Engineer: An aspartate in one of the target's loops sits against the CDR2 loop of our starting nanobody. The target is a bacterial integron gene cassette protein.

Target sequence: MDQTATIITAVSTPEYKKIVIETLQGLRYTADLACFESVYCFPKNFAEWQKVSIDSDSLALIWSSRFEVHGDQVIALSMKKEALSFQNQSASCS

Starting nanobody: QVQLQESGGGLVQAGGSLRLSCAASGRTDIIRVMAWFRQTPGKEREFVAAITWRSGITLYADSVKGRLTISRGNAKNTVSLQMNVLKPDDTAVYYCAALDIEDRRGFQYWGQGTQVTVSS

A model of the two together, with the target as the first chain:
Amino acid sequence: MDQTATIITAVSTPEYKKIVIETLQGLRYTADLACFESVYCFPKNFAEWQKVSIDSDSLALIWSSRFEVHGDQVIALSMKKEALSFQNQSASCS
Amino acid sequence: QVQLQESGGGLVQAGGSLRLSCAASGRTDIIRVMAWFRQTPGKEREFVAAITWRSGITLYADSVKGRLTISRGNAKNTVSLQMNVLKPDDTAVYYCAALDIEDRRGFQYWGQGTQVTVSS
């Protein structure tokens, strides 16, 4: 039984076709998404790649209505997994 | 800018129940996820429960599954954390947090915290 919806809390784009996400459980994943390059609406360049957003339920990365990648897919394709510390987020954020 | 206000903390005997509430105000249209975290002295703040704002999808830490329930509150822009069968280990300051639809850098909005103390 799998109850692990992946809630994405942050995303960054270190270079074309690569992504870094952070999850609610406090983990950071680095993934290479080049395997999706043959998809019809794959972003054509780094500028378009950087326009990624997180969907309103935080379950997916969205580049367009025709190209989305679910958080579970990012994790499955990840090259690197790192633990995060939430103590840095509790200091005087306002 | 979003402001968060927790309420409902207090002292309760082991086995008892409490209901925490978190009210959001300000730019509440940008909220994507509401979450509860907790912290004991000397330890890192830990994730407890979260609910996605639009679809109501819930996620829980393994340590609280089956005892704590996050849900939308009766009042607009509120979430509740129903805490049942409380144990002394649940003693902590509980924080409400919100994730902004436009911010890709994690949880940026936090309440002041509410103390929950469970006596044996």

Analyst: That aspartate is D57, numbering each chain sequentially rather than by an antibody scheme. The nanobody's CDR1 reaches the same loop, its CDR3 pairs with the target strand from T9 to V11, and its F47, A50 and F107 rest on target L24. Every structure and binding change here is a computational prediction, not an observation. Each trial is compared with the reference, the best design so far.

Engineer: What do the CDR3 replacements L99I and R104K do?

Analyst: Predicted affinity is higher, and this becomes the reference. I99 lies against target T9, as the leucine does. K104 keeps the arginine's backbone pairing and packing with target V11 and its hydrogen bond to the V52 backbone, but drops the one to Q50. Binder R32 also loses its packing on target S58. These contacts don't explain the gain, and neither replacement can be credited alone.

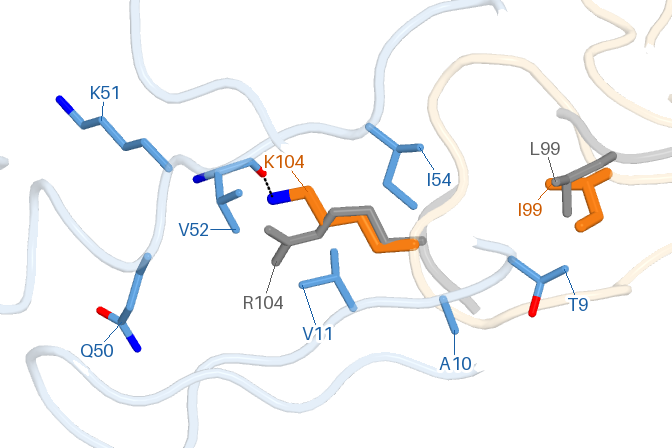
L99I and R104K near target T9, V11, Q50 and V52, with old side chains gray, new ones orange and target residues blue. Each close-up shows one of several predicted models, with close polar atoms joined by dashes; the discussion ignores those that don't recur across predictions.

Engineer: And R105D, also in CDR3?

Analyst: Predicted affinity is about the same, so the reference stays. Either side chain only grazes target T9 and A10, which may be why reversing the charge matters so little.

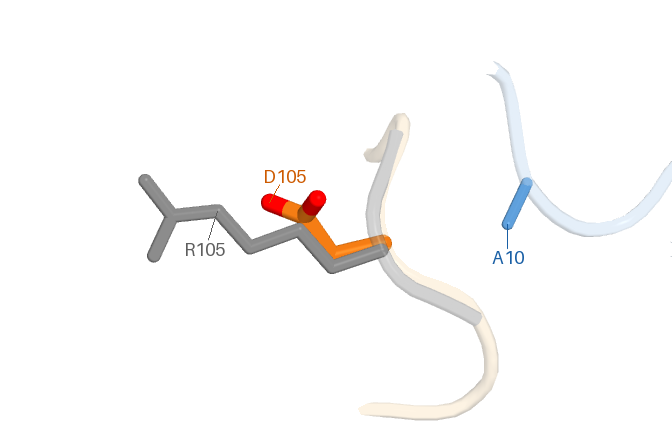
R105D beside target A10.

Engineer: What about D103K with G106E in that loop?

Analyst: It is a large predicted loss. In the reference, D103 only brushes target T9 and I54, while G106 makes a backbone hydrogen bond with T9. The variant has no reliable placement on the target, so I can't trace new contacts or separate the two charge changes.

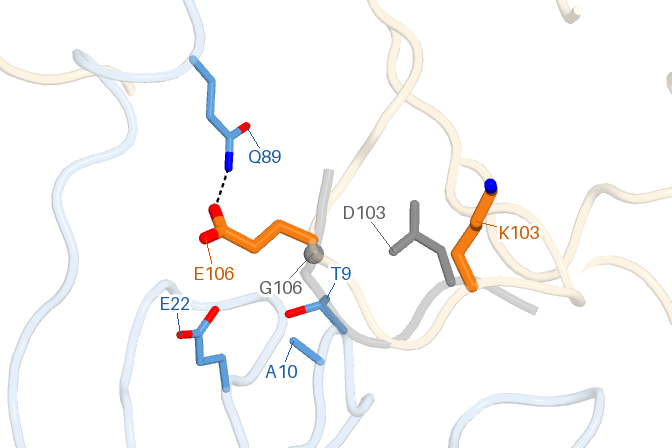
D103K and G106E with target T9, A10, E22 and Q89.

Engineer: The next trial pairs R32Y in CDR1 with R54S in CDR2.

Analyst: That design is far less likely to bind, by the model. In the reference, R32 lies against target I54 and S56 and hydrogen-bonds to S58, while binder R54 bonds to target S56 and forms a salt bridge with D57. The variant's position is uncertain. Removing both arginines may cost too much at this loop, but their shares are unknown.

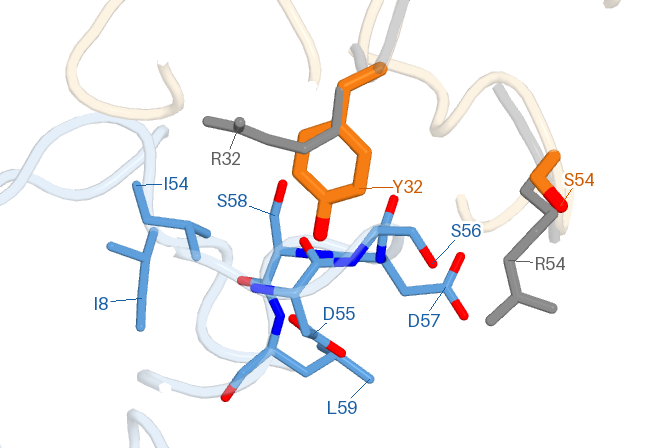
R32Y and R54S laid onto the earlier design's pose, near target I54, S56, D57 and S58.

Engineer: How does I101L in CDR3 fare?

Analyst: There is essentially no predicted change. Leucine settles against target S56, which isoleucine only skims, but that extra contact with a small polar residue seems to be worth little.

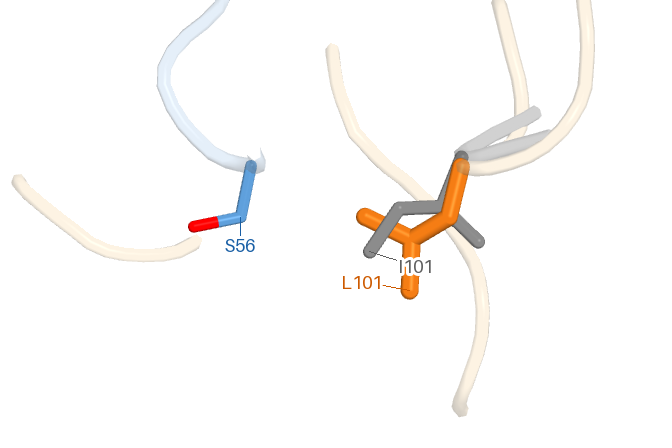
I101L beside target S56.

Engineer: And G106Q on its own?

Analyst: Predicted affinity stays about level, and the glycine is retained. Glutamine preserves the backbone bond with target T9 and adds a side-chain hydrogen bond and packing there. The nanobody also shifts: its V33, T52 and I101 gain contact with target I7, D57 and I54, respectively, while R32 lets go of target I54 and S58, and A50 leaves L24. The gains and losses may cancel.

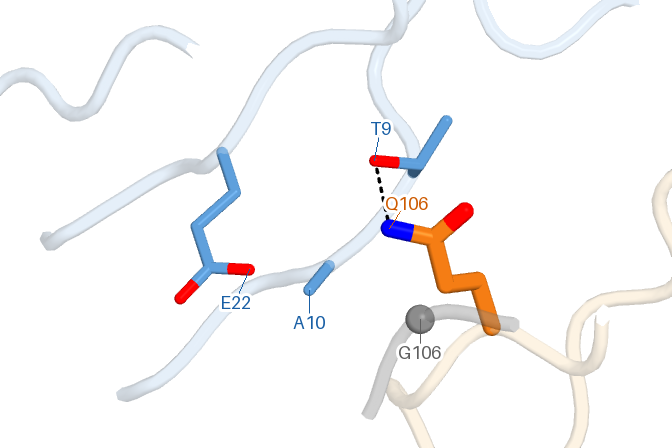
G106Q with target T9, A10 and E22.

Engineer: What happens with V33L in CDR1?

Analyst: It brings a predicted gain and becomes the reference. Valine hardly reaches target S58, whereas the longer leucine nestles against target I7. Binder T52 also gains packing on target D57. Covering a hydrophobic side chain with another is a plausible source of the improvement.

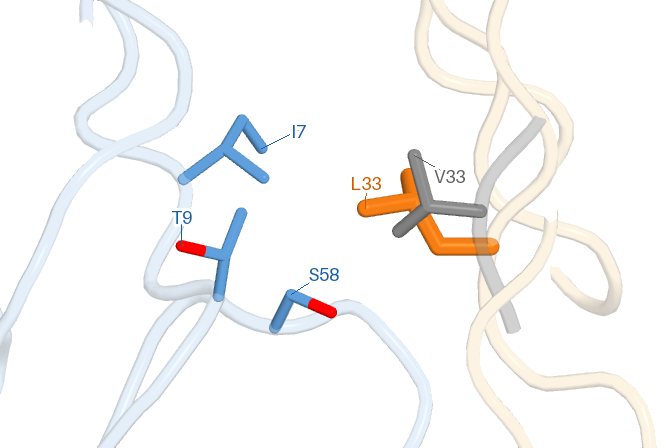
V33L with target I7, T9 and S58.

Engineer: Back in CDR3, what about K104Q with G106D?

Analyst: Predicted affinity is much lower. In the reference, these positions pair with the target backbone at V11 and T9, and the lysine also bonds to the V52 backbone. No dependable arrangement emerges for the variant. It removes a positive charge and adds a negative one along that strand, and either could be responsible.

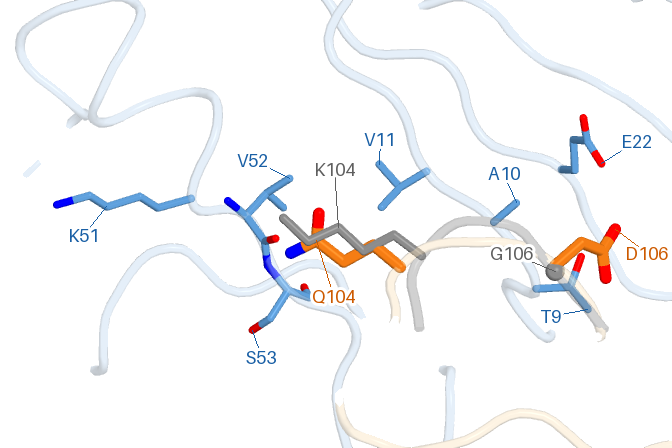
K104Q and G106D laid onto the earlier design's pose, near target T9, V11, E22 and V52.

Engineer: And R32F in CDR1 with R105Y in CDR3?

Analyst: The predicted loss is large, and the model cannot place this variant with confidence. Phenylalanine cannot make R32's hydrogen bond to target S58, while R105 has little target contact to lose. Since position 105 tolerates aspartate, I suspect R32F, though a bulky tyrosine could cause trouble of its own.

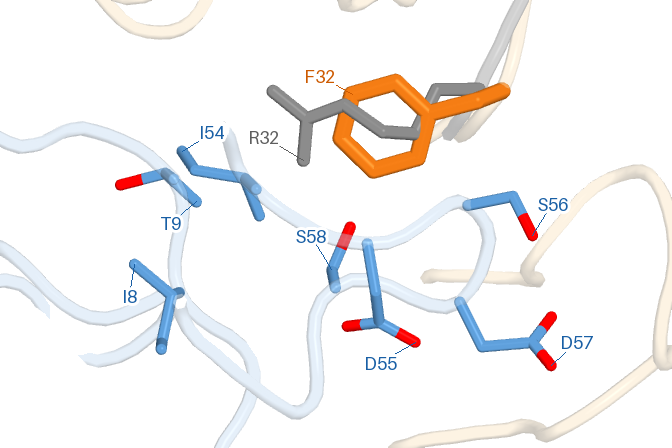
R32F laid onto the earlier design's pose, near target I54, S56 and S58.

Engineer: What does K104Y do alone?

Analyst: It makes the nanobody less likely to bind, by the model. Tyrosine keeps the backbone pairing and packing with target V11 and adds contact with S53 and I54, but loses the hydrogen bond to the V52 backbone. A flexible, positive side chain that donates to a backbone carbonyl seems to suit this spot better than a ring.

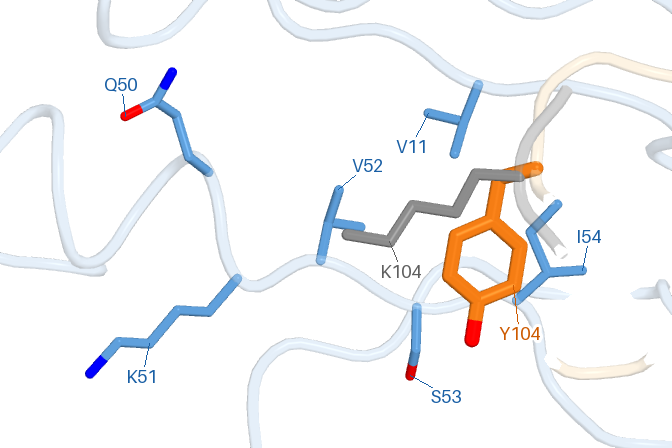
K104Y with target V11, V52, S53 and I54.

Engineer: How about S55D in CDR2?

Analyst: That gives lower predicted affinity. Binder S55 hydrogen-bonds to target D57 through both its backbone and its hydroxyl. Aspartate keeps the backbone bond but gives up the other and presses a negative charge against D57, so repulsion is a likely contributor.

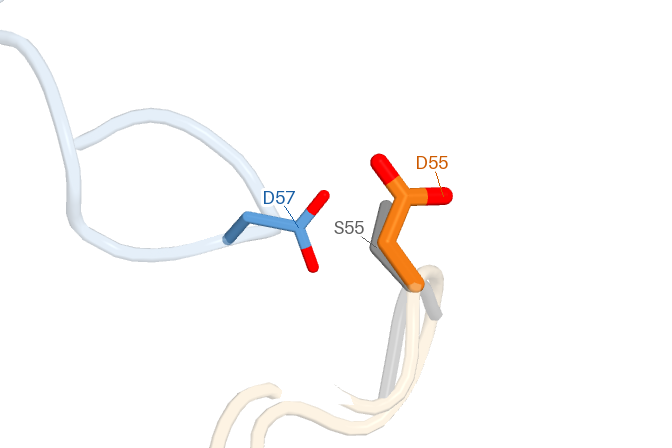
S55D beside target D57, with the old binder laid onto the new pose.

Engineer: And G106A in CDR3?

Analyst: The result is a large predicted loss. The variant has no trustworthy placement, so I can't tell what becomes of the glycine's backbone bond with target T9. Crowding alone is a poor explanation, because the larger glutamine is tolerated on an earlier reference. Its added bond to T9 may compensate in a way alanine cannot, but that is a guess.

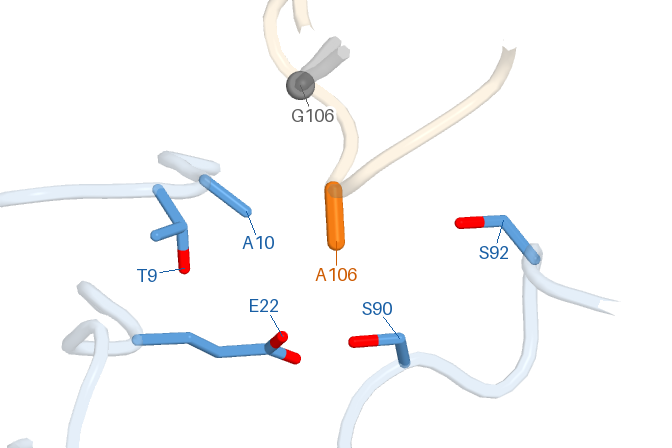
G106A with target T9, A10, E22, S90 and S92.

Engineer: What comes of T58I in CDR2?

Analyst: Predicted affinity hardly moves, and the reference stands. Threonine only grazes target D2, and isoleucine makes no lasting contact. Binder L33 and T52 lose their packing on target I7 and D57 with no evident cost, which tempers my explanation of V33L.

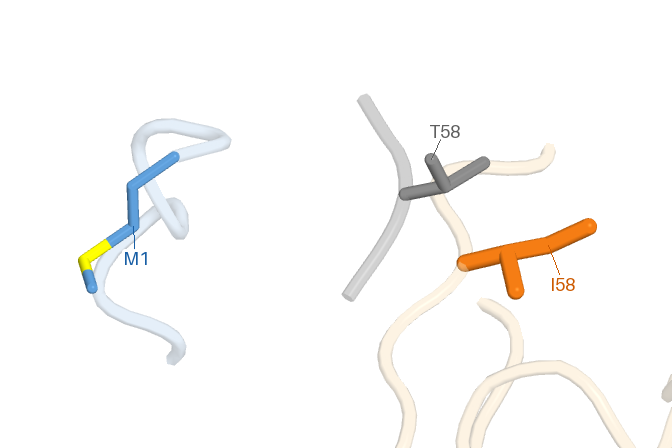
T58I near target M1.

Engineer: And W53A in the same loop?

Analyst: This one is more likely to bind, by the model, and is carried forward. The tryptophan has no consistent target contact, and alanine only brushes target S56 and D57. Around it, binder R32 gains a hydrogen bond to the target T9 backbone, and binder R54 gains packing on S56 and a backbone bond to D57, though F107 comes off T9. Removing the large ring may let the neighbouring residues seat better.

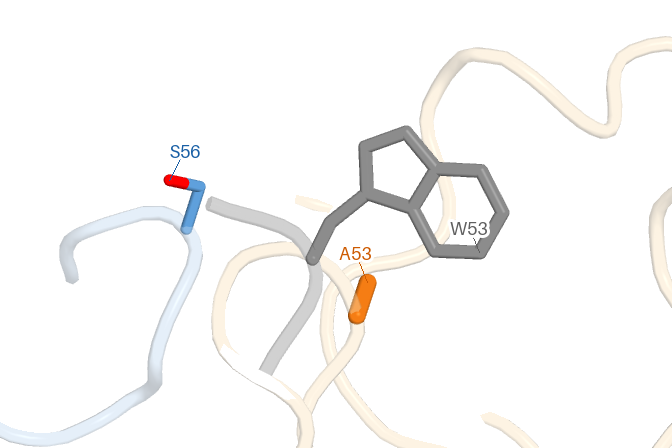
W53A beside target S56.

Engineer: What about R54G with L59A, both in CDR2?

Analyst: Predicted affinity is higher, so both enter the reference. By now binder R54 shows no salt bridge, only packing on target S56 and the backbone bond to D57. Glycine keeps that bond and pairs with the S56 backbone, perhaps helped by its flexibility. At binder position 59, leucine's packing on target Q3 and L24 gives way to alanine's faint contact with I7 and L24. R32 also leaves S56. The credit can't be divided, but this design evidently manages without R54.

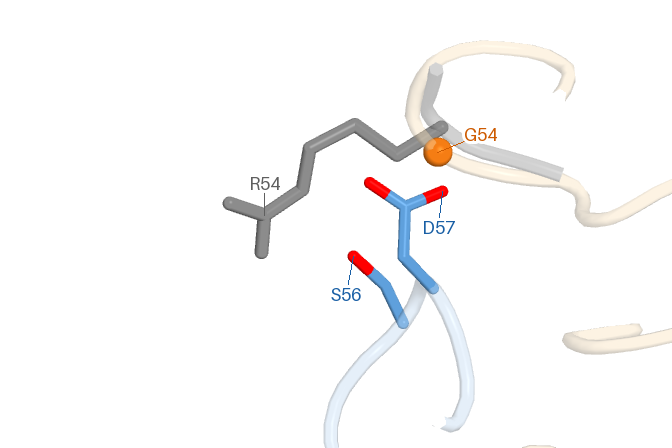
R54G beside target S56 and D57.

Engineer: What if T58I in CDR2 and I101L in CDR3 come together on this reference?

Analyst: Together they are a predicted loss, although each is neutral on an earlier reference. Binder position 58 makes no persistent contact either way, and both residues at 101 lie against target S56. The contacts don't account for the result, which could reflect the combination or the changed background.

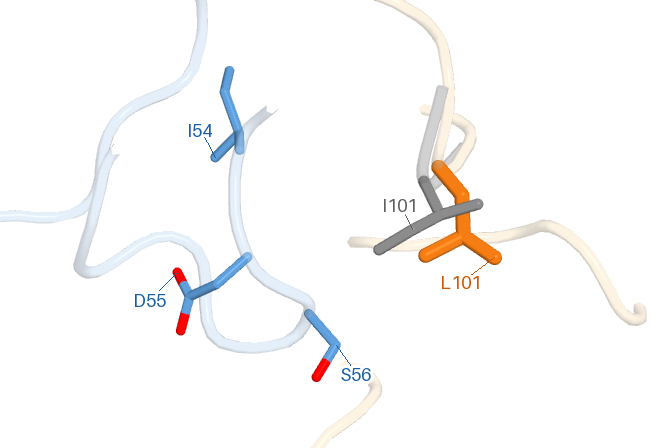
I101L with target I54, D55 and S56.

Engineer: And R105D in CDR3 on this background?

Analyst: Once more, predicted affinity is little changed, and the arginine stays. Both residues remain at the fringe of target T9 and A10, consistent with charge mattering little here.

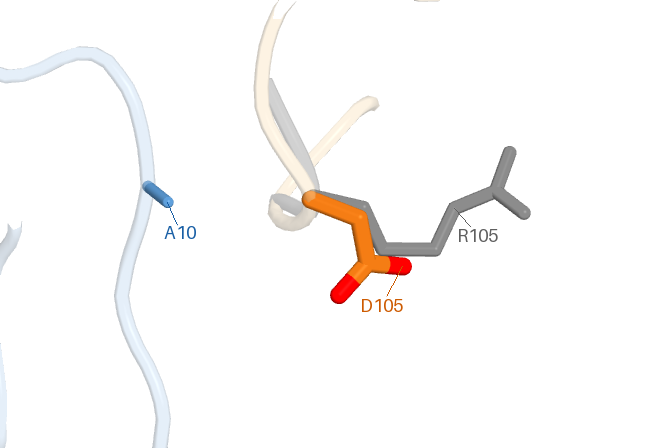
R105D near target A10.

Engineer: What does S55R do in CDR2?

Analyst: The design is about as likely to bind, by the model, so serine is retained. Arginine keeps the backbone bond to target D57 and trades the hydroxyl's bond for packing and a salt bridge. The exchange appears even, perhaps because ordering and desolvating a long charged side chain offsets the attraction.

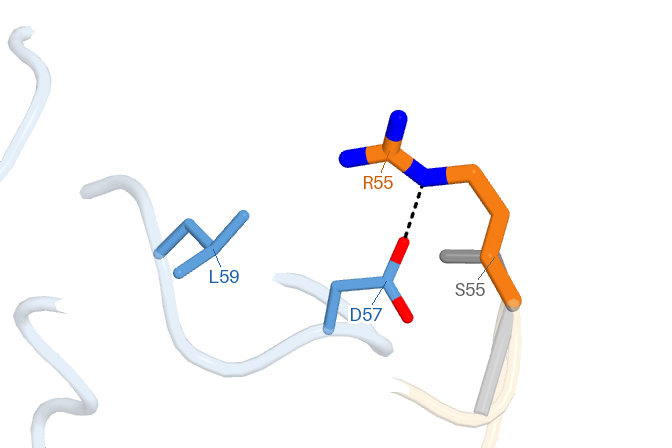
S55R with target D57 and L59.

Engineer: Which design is best overall?

Analyst: The one carrying V33L, W53A, R54G, L59A, L99I and R104K. Its predicted affinity is far higher than the starting nanobody's, and its modelled interface is moderately confident.

Final nanobody: QVQLQESGGGLVQAGGSLRLSCAASGRTDIIRLMAWFRQTPGKEREFVAAITAGSGITAYADSVKGRLTISRGNAKNTVSLQMNVLKPDDTAVYYCAAIDIEDKRGFQYWGQGTQVTVSS

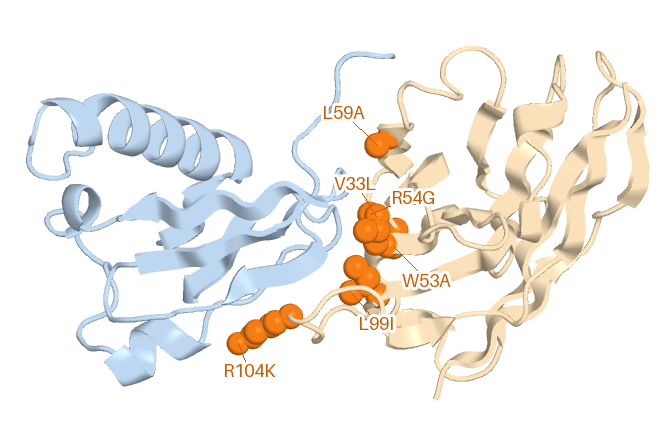
The final complex, with the target pale blue, the binder pale orange and side chains that differ from the start as orange spheres.

Engineer: So what does this target want from a binder?

Analyst: The predictions favor hydrogen-bond donors around target D57, supplied by the side chains of binder T52 and S55 and the backbones of G54 and S55. Small residues at binder 53 and 54 suit that loop, although the glycine is only tested alongside L59A.

Along the target strand, they favor backbone pairing from binder 104 to V11 and from 106 to T9, with a long, positive donor at 104 reaching the backbone of target Q50 and V52. Glycine is the safe choice at 106, though glutamine is tolerated. Binder R32 links that region to the loop, bonding to the backbone of target I8 and T9 and to S58. Hydrophobic side chains complete the interface: binder L33 on target I7, I99 on T9, and F47, A50 and F107 on L24.

The predictions argue against an acid at binder 55, tyrosine at 104, alanine at 106, and combining T58I with I101L. Aromatics at 32 and acids at 106 also look risky, though they appear only in paired replacements.